Target, a YciI family protein from Streptomyces: MRFMMLLRTDENAMPAGGPGAELMERMGKLLDEMTAAGVLLDTAGLTSSTQGTRLRLSGGRITAAEGPFQEAGEVIGGYALIRAGSQQEAVGWAERFLGVHGDAWTLTAEVRQVDEPATVGG

Starting design, a 63-residue minibinder: MSKEEKKELRKEFMEAYEKIWKKYEKAKEKGGSNSKEVRDLFSELASLMFLYAAYYLLIKRRQ

The two are predicted to dock like this:
Amino acid sequence: MRFMMLLRTDENAMPAGGPGAELMERMGKLLDEMTAAGVLLDTAGLTSSTQGTRLRLSGGRITAAEGPFQEAGEVIGGYALIRAGSQQEAVGWAERFLGVHGDAWTLTAEVRQVDEPATVGG
Amino acid sequence: MSKEEKKELRKEFMEAYEKIWKKYEKAKEKGGSNSKEVRDLFSELASLMFLYAAYYLLIKRRQ
Repeated sequence: MRFMMLLRTDENAMPAGGPGAELMERMGKLLDEMTAAGVLLDTAGLTSSTQGTRLRLSGGRITAAEGPFQEAGEVIGGYALIRAGSQQEAVGWAERFLGVHGDAWTLTAEVRQVDEPATVGG
Repeated sequence: MSKEEKKELRKEFMEAYEKIWKKYEKAKEKGGSNSKEVRDLFSELASLMFLYAAYYLLIKRRQ
């Protein structure tokens, strides 16, 4: 099964503490484990929402708004596509990813199962 | 990935993180925690962690 992890930043809860070599060391260790487990299928960071465009379709009409997007928890900073046997397992990896950041950051990770197409037998 | 490649990648990303962090700290002192510049730099810091993971995958594929 595949799961999408979306990292959302909370623009109202900016970090207070400094990063360090410890952050990169913790992330490197997590990446080693994810790679050994074959969990990480795809991932990328996204640019700031100041460079973003939001499109809305309603009533057959499309409107556009330029960033920044300032609603709490609405800014997506990055994503990861994860192979896992269950939602609980995927959430476990997301918890570890958040935990790498320590207490200096406020982040939200949303974990959604990828809706797989019906088998060809249908 | 070899231990040497992991060490080099980690060093590159730590250096990148430190550069962005210094700008973030300076912007925070200058304009406060809610300034547009601070939000942009925070977003860059957050996305860098995913870029580190993406580069990890790219190096693996080359081997």

The target site combined a helix carrying Met24, Leu31 and Asp32, strands carrying Leu7, Gly45 and Tyr79, and loops carrying Pro15, Ser48 and Trp105. The binder met it with two helices, the second supplying most of the contacts. All structures and changes in binding described here were computed, not measured. Each round made swaps in the template, meaning the best design up to that point.

## Round 1

Tyr56Phe/Leu57Gln severely impaired predicted binding. On the binder's second helix, Tyr56 had hydrogen-bonded to target Asp32, and Leu57 had packed against target Leu40 and Asp42. The swaps removed a hydroxyl and made a greasy side chain polar. Either could have hurt, and no reliable complex emerged. The template stayed.

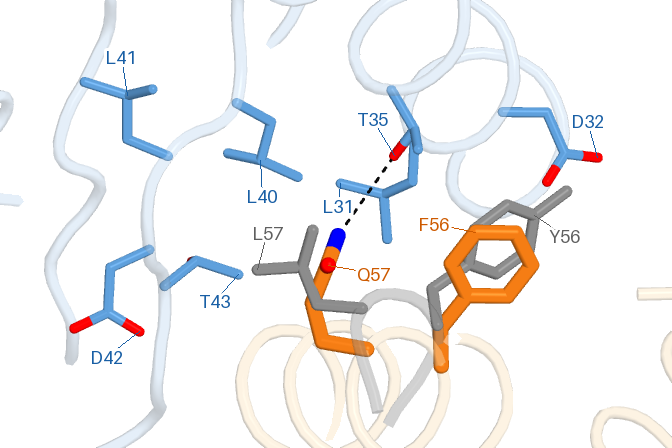
Tyr56Phe/Leu57Gln near target Leu31, Asp32, Leu40 and Asp42, with old side chains gray, new ones orange and target residues blue. Each close-up shows one of several predicted models, with close polar atoms joined by dashes; the discussion ignores those that don't recur across predictions.

## Round 2

Asp40Glu/Phe42Ile made the binder less sticky in the prediction. Asp40 had hydrogen-bonded to target Ser48 and Thr50, while Phe42 lay against target Thr9, Met14, Pro15 and Trp105. The longer acid or the lost ring may have spoiled the fit, but the variant's placement was too uncertain to tell.

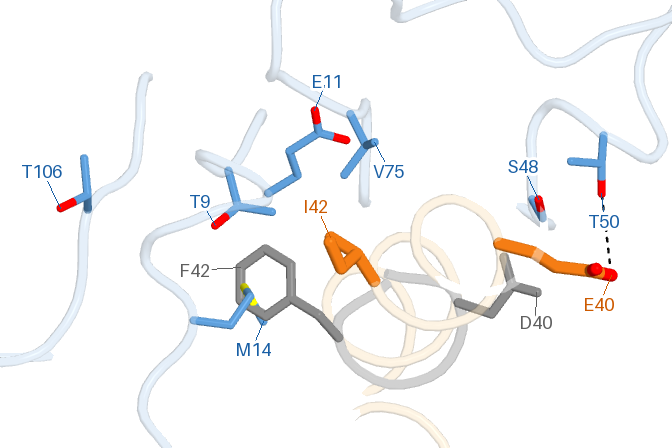
Asp40Glu/Phe42Ile with target Thr9, Met14, Ser48 and Thr50.

## Round 3

Set against the template, Phe42Lys showed inferior predicted binding. No trustworthy pose was obtained. A flexible, charged side chain was probably a poor substitute for a ring among the target's Met14, Pro15 and Trp105.

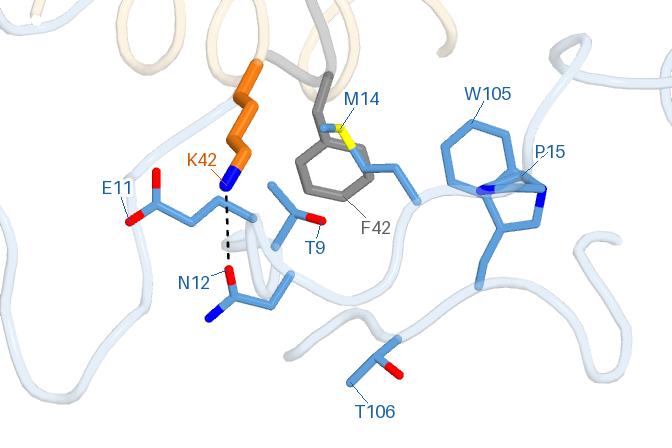
Phe42Lys with target Thr9, Met14, Pro15 and Trp105.

## Round 4

Ser43Thr weakened modelled binding. Ser43 had rested against target Ser48. Threonine keeps the hydroxyl but adds a methyl branch, which may have crowded that spot, although the model could not place the variant with confidence.

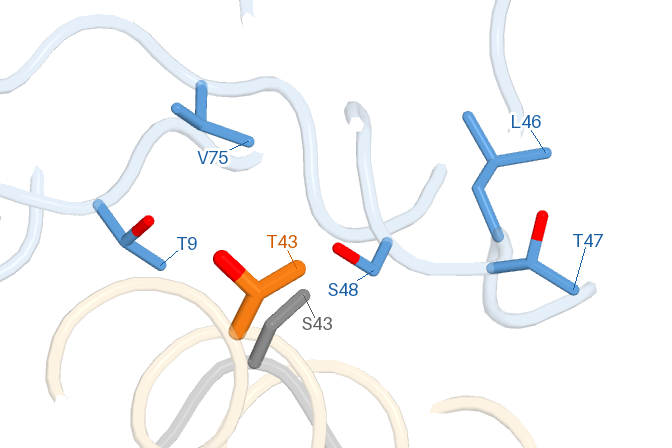
Ser43Thr beside target Leu46, Thr47 and Ser48.

## Round 5

Ala46Leu/Met49Pro rendered the binder much stickier in the prediction. Ala46 had touched only target Trp105, whereas leucine also reached Thr9, Val75 and Gly77, apparently filling spare room. Met49 had packed against target Leu23, Met24, Met27 and His101, which proline only grazed. Binder Phe13 and Phe42 also gained contacts. Neither swap was tested alone, so the credit could not be divided. The pair entered the template.

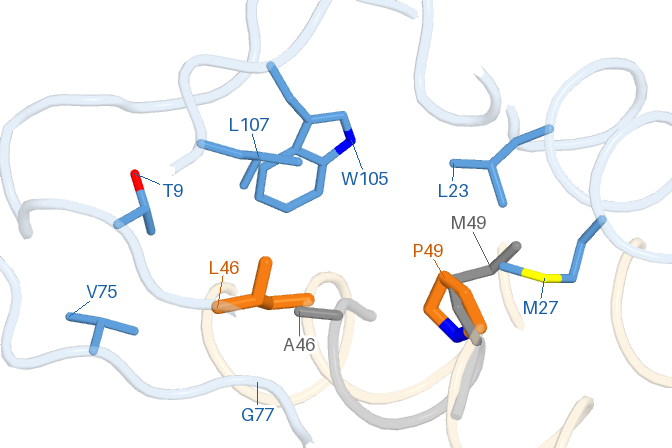
Ala46Leu/Met49Pro with target Thr9, Leu23, Met27, Val75, Gly77 and Trp105.

## Round 6

The Leu48Ala variant was about level with the template in computed binding. Leucine had leaned on target Met24, and alanine hardly reached it. Several other binder residues also covered Met24, which may have made this contact dispensable. The template kept Leu48.

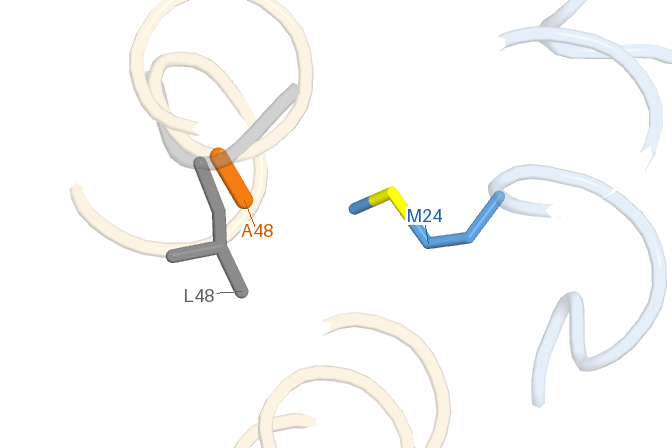
Leu48Ala beside target Met24.

## Round 7

Lys36Arg/Ala53Pro badly impaired predicted binding. Lys36 had touched target Thr50, and Ala53 had sat against target Leu31. No dependable pose resulted. Proline can distort a helix, but the template already carried one at binder position 49, and the arginine could not be ruled out as a cause.

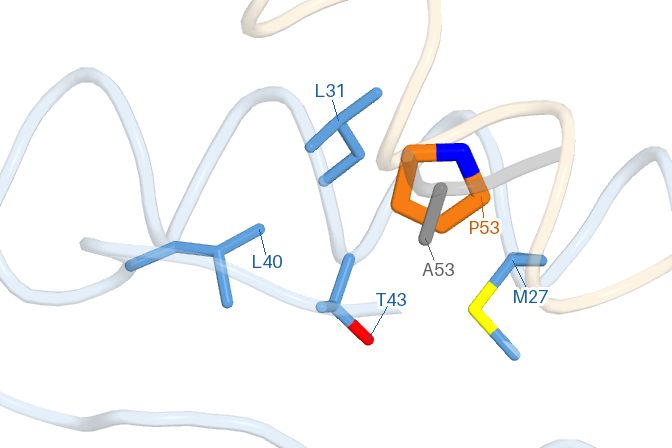
Ala53Pro near target Met27, Leu31, Leu40 and Thr43.

## Round 8

Phe50His left the binder far less sticky in the model. Phe50 had nestled among target Met5, Leu7, Ala44, Gly45, Gly77, Gly78, Tyr79 and Phe97. Histidine stayed in this pocket but lost Met5, Gly77 and Tyr79. Its smaller, polar ring probably filled the largely nonpolar space poorly.

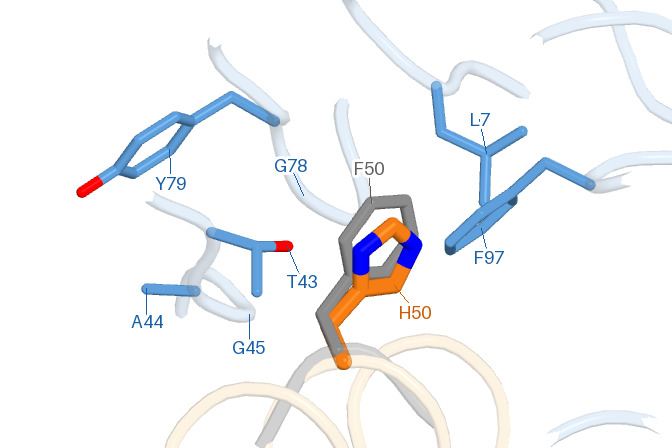
Phe50His among target Leu7, Ala44, Gly45, Gly78, Tyr79 and Phe97.

## Round 9

Compared with the template, Tyr52Ile had inferior predicted binding. Tyrosine had lain along the target helix, over Met24, Met27, Gly28 and Leu31. Isoleucine kept only Met24 and Leu31, and binder Tyr56 lost its hydrogen bond to target Asp32. A flat ring seemed better suited to the opening left by the glycine.

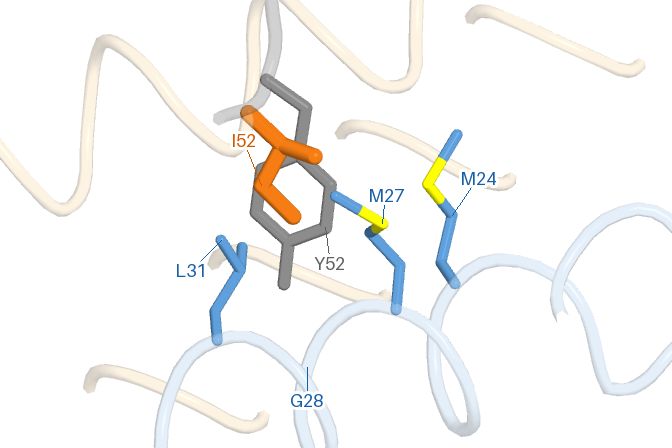
Tyr52Ile against target Met24, Met27, Gly28 and Leu31.

## Round 10

Ser43Gln/Leu57Asn sharply reduced computed binding. Gln43 kept serine's contact with target Ser48 and added hydrogen bonds to the target backbone at Leu46 and Gly77. Asn57 lost leucine's packing on target Asp42, and binder Leu46 came away from target Val75. Either swap could have been responsible, and the new hydrogen bonds did not rescue the pair.

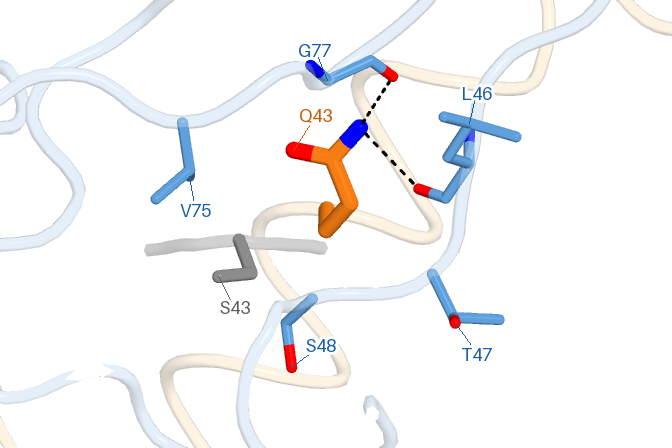
Ser43Gln with target Leu46, Thr47, Ser48 and Gly77.

## Round 11

Phe50Ala/Tyr52Phe was predicted to make the binder much less sticky. No credible complex was found. Alanine would leave the pocket around target Leu7 and Phe97 nearly empty, a likely cause given round 8, though the loss of the Tyr52 hydroxyl was not tested separately.

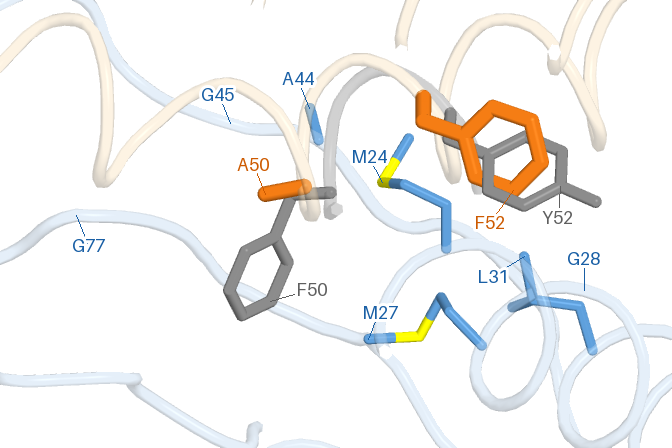
Phe50Ala/Tyr52Phe with target Met24, Met27, Leu31, Ala44 and Gly45.

## Round 12

Leu45Trp fell far below the template in predicted binding. Leucine had packed against target Trp105. The much larger indole may not have fitted there, but the variant's position was too uncertain to confirm a clash.

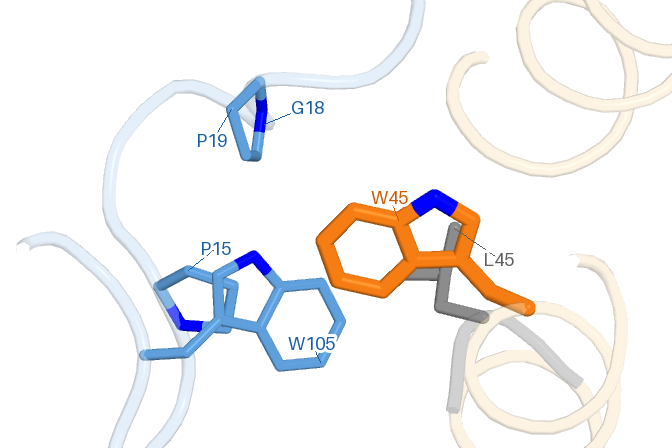
Leu45Trp near target Pro15, Gly18, Pro19 and Trp105.

## Round 13

Trp21Glu improved predicted binding. On the binder's first helix, tryptophan had pressed against target Pro15, Gly17 and Gly18, whereas glutamate only brushed Gly20. Meanwhile binder Met14 gained contact with target Glu25, and binder Tyr17 and Glu18 with target Ala21. A polar side chain beside this loop may have let the helix settle better. The swap joined the template.

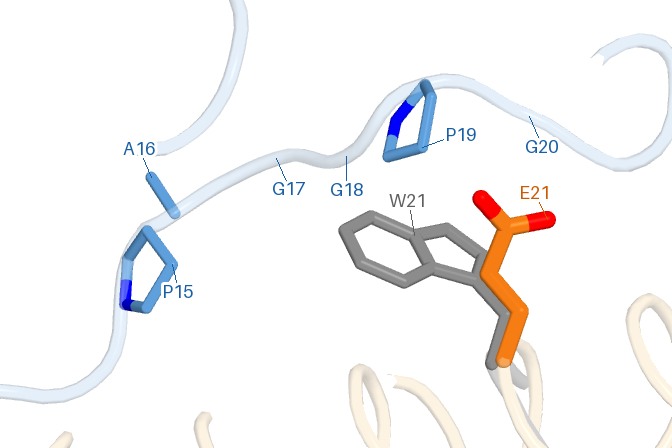
Trp21Glu beside the target loop from Pro15 to Gly20.

## Round 14

Glu25Phe/Tyr56Trp rendered the binder far less sticky in the model. Binder position 25 only skimmed the target loop before and after. Trp56 packed on target Gly28, Leu31 and Asp32, but lost tyrosine's hydrogen bond to Asp32 and its contact with Thr35. That loss may have mattered, although the first helix also shed contacts and neither swap was isolated.

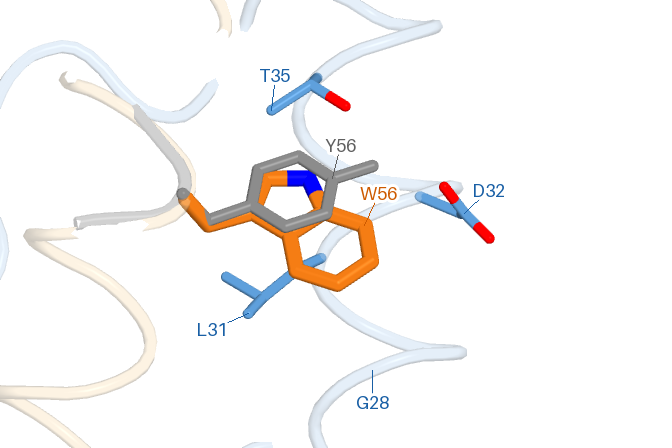
Tyr56Trp with target Gly28, Leu31, Asp32 and Thr35.

## Round 15

Against the template, Lys6Gln/Ser33Asp was markedly inferior in computed binding. On the first helix, Lys6 had formed a salt bridge with target Asp32, which glutamine reduced to a hydrogen bond. In the binder's loop, Ser33 had grazed target Met14, and aspartate made no stable contact. The lost charge pairing was a plausible but unproven cause.

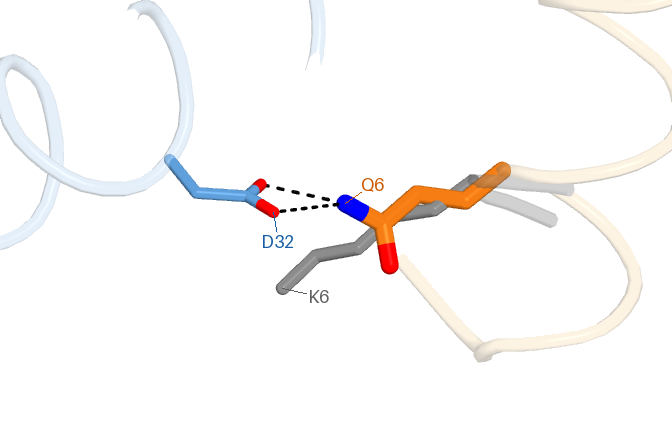
Lys6Gln facing target Asp32.

## Round 16

Met14Ile impaired modelled binding. Binder Met14 had spanned target Ala21, Met24 and Glu25. The shorter, branched isoleucine missed Glu25, and binder Tyr17 and Glu18 slipped off target Ala21. Methionine's reach probably helped seat the first helix.

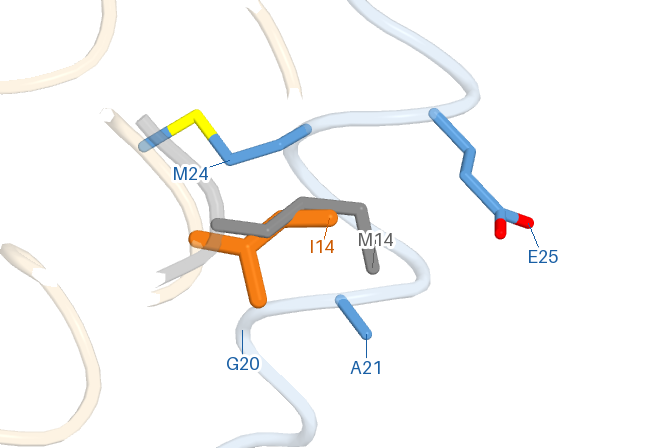
Met14Ile with target Ala21, Met24 and Glu25.

## Round 17

Glu21Met made the binder much less sticky in the prediction. Glutamate had brushed target Gly20, and methionine lightly touched Pro15, Gly17 and Gly18, where tryptophan once sat. Binder Met14 and Tyr17 lost the contacts gained in round 13. Both nonpolar residues thus did worse than glutamate, perhaps through their effect on how the helix sat.

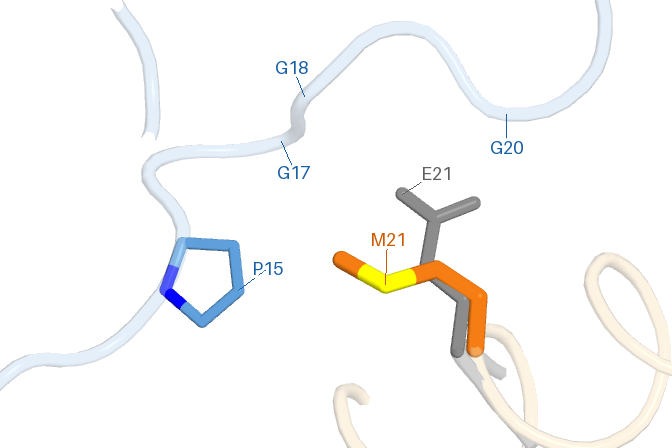
Glu21Met beside target Pro15, Gly17, Gly18 and Gly20.

## Round 18

The Leu48Ala/Arg62Ala variant trailed the template in predicted binding. Ala48 again hardly reached target Met24, and binder position 62, at the end of the second helix, had no lasting contact either way. Leu48Ala had been neutral on the earlier template, so Arg62Ala or the changed background may have mattered. The local contacts did not settle it.

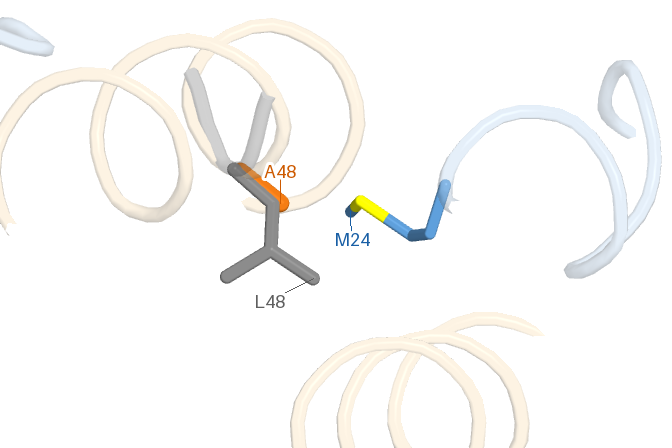
Leu48Ala next to target Met24.

## Round 19

Asn34Lys greatly weakened predicted binding. In the binder's loop, asparagine had packed against target Ala13, while lysine found no steady partner. Binder Lys28 also lost its hydrogen bond to the backbone of target Ala16, suggesting that the swap disturbed how the two loops met. The template stayed.

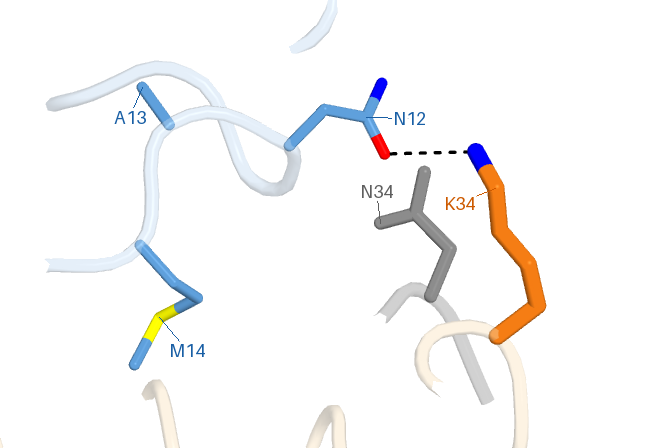
Asn34Lys near target Asn12, Ala13 and Met14.

## The final design

The best design carried Trp21Glu/Ala46Leu/Met49Pro. It had a confidently modelled interface and was predicted to bind far better than the start.

Final sequence: MSKEEKKELRKEFMEAYEKIEKKYEKAKEKGGSNSKEVRDLFSELLSLPFLYAAYYLLIKRRQ

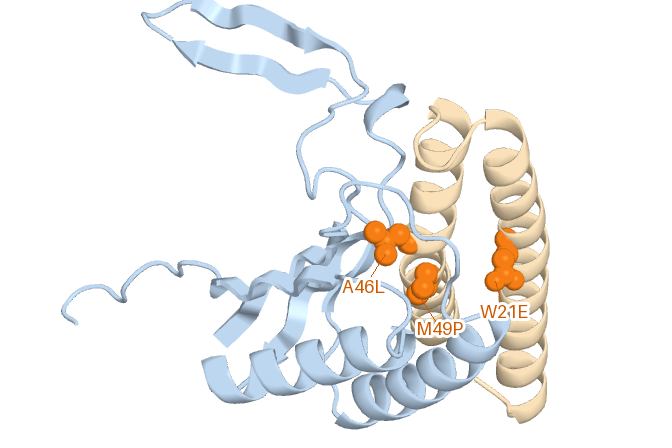
The final complex, with the target pale blue, the binder pale orange and side chains that differ from the start as orange spheres.

## What the target wants

The predictions favored a nonpolar core on the binder's second helix. Phe50 filled the pocket over the target's strands, Tyr52 lay along its helix, and Phe42 and Leu45 met its Trp105. Leu46, reaching toward target Val75, was favored together with Pro49, though their separate contributions remained unknown.

Around that core, the predictions favored a small serine at binder position 43, a long methionine at 14, glutamate over tryptophan or methionine at 21, and asparagine over lysine at 34. Binder Lys6 and Tyr56, which bonded to target Asp32, looked worth keeping, as did Asp40, Ala53 and Leu57, but all were changed only in pairs.

The changes to avoid, by these predictions, were polar or charged replacements for the core phenylalanines, loss of the ring at binder position 52, and added bulk at 43 or 45. Extra hydrogen bonds did not by themselves signal a better design.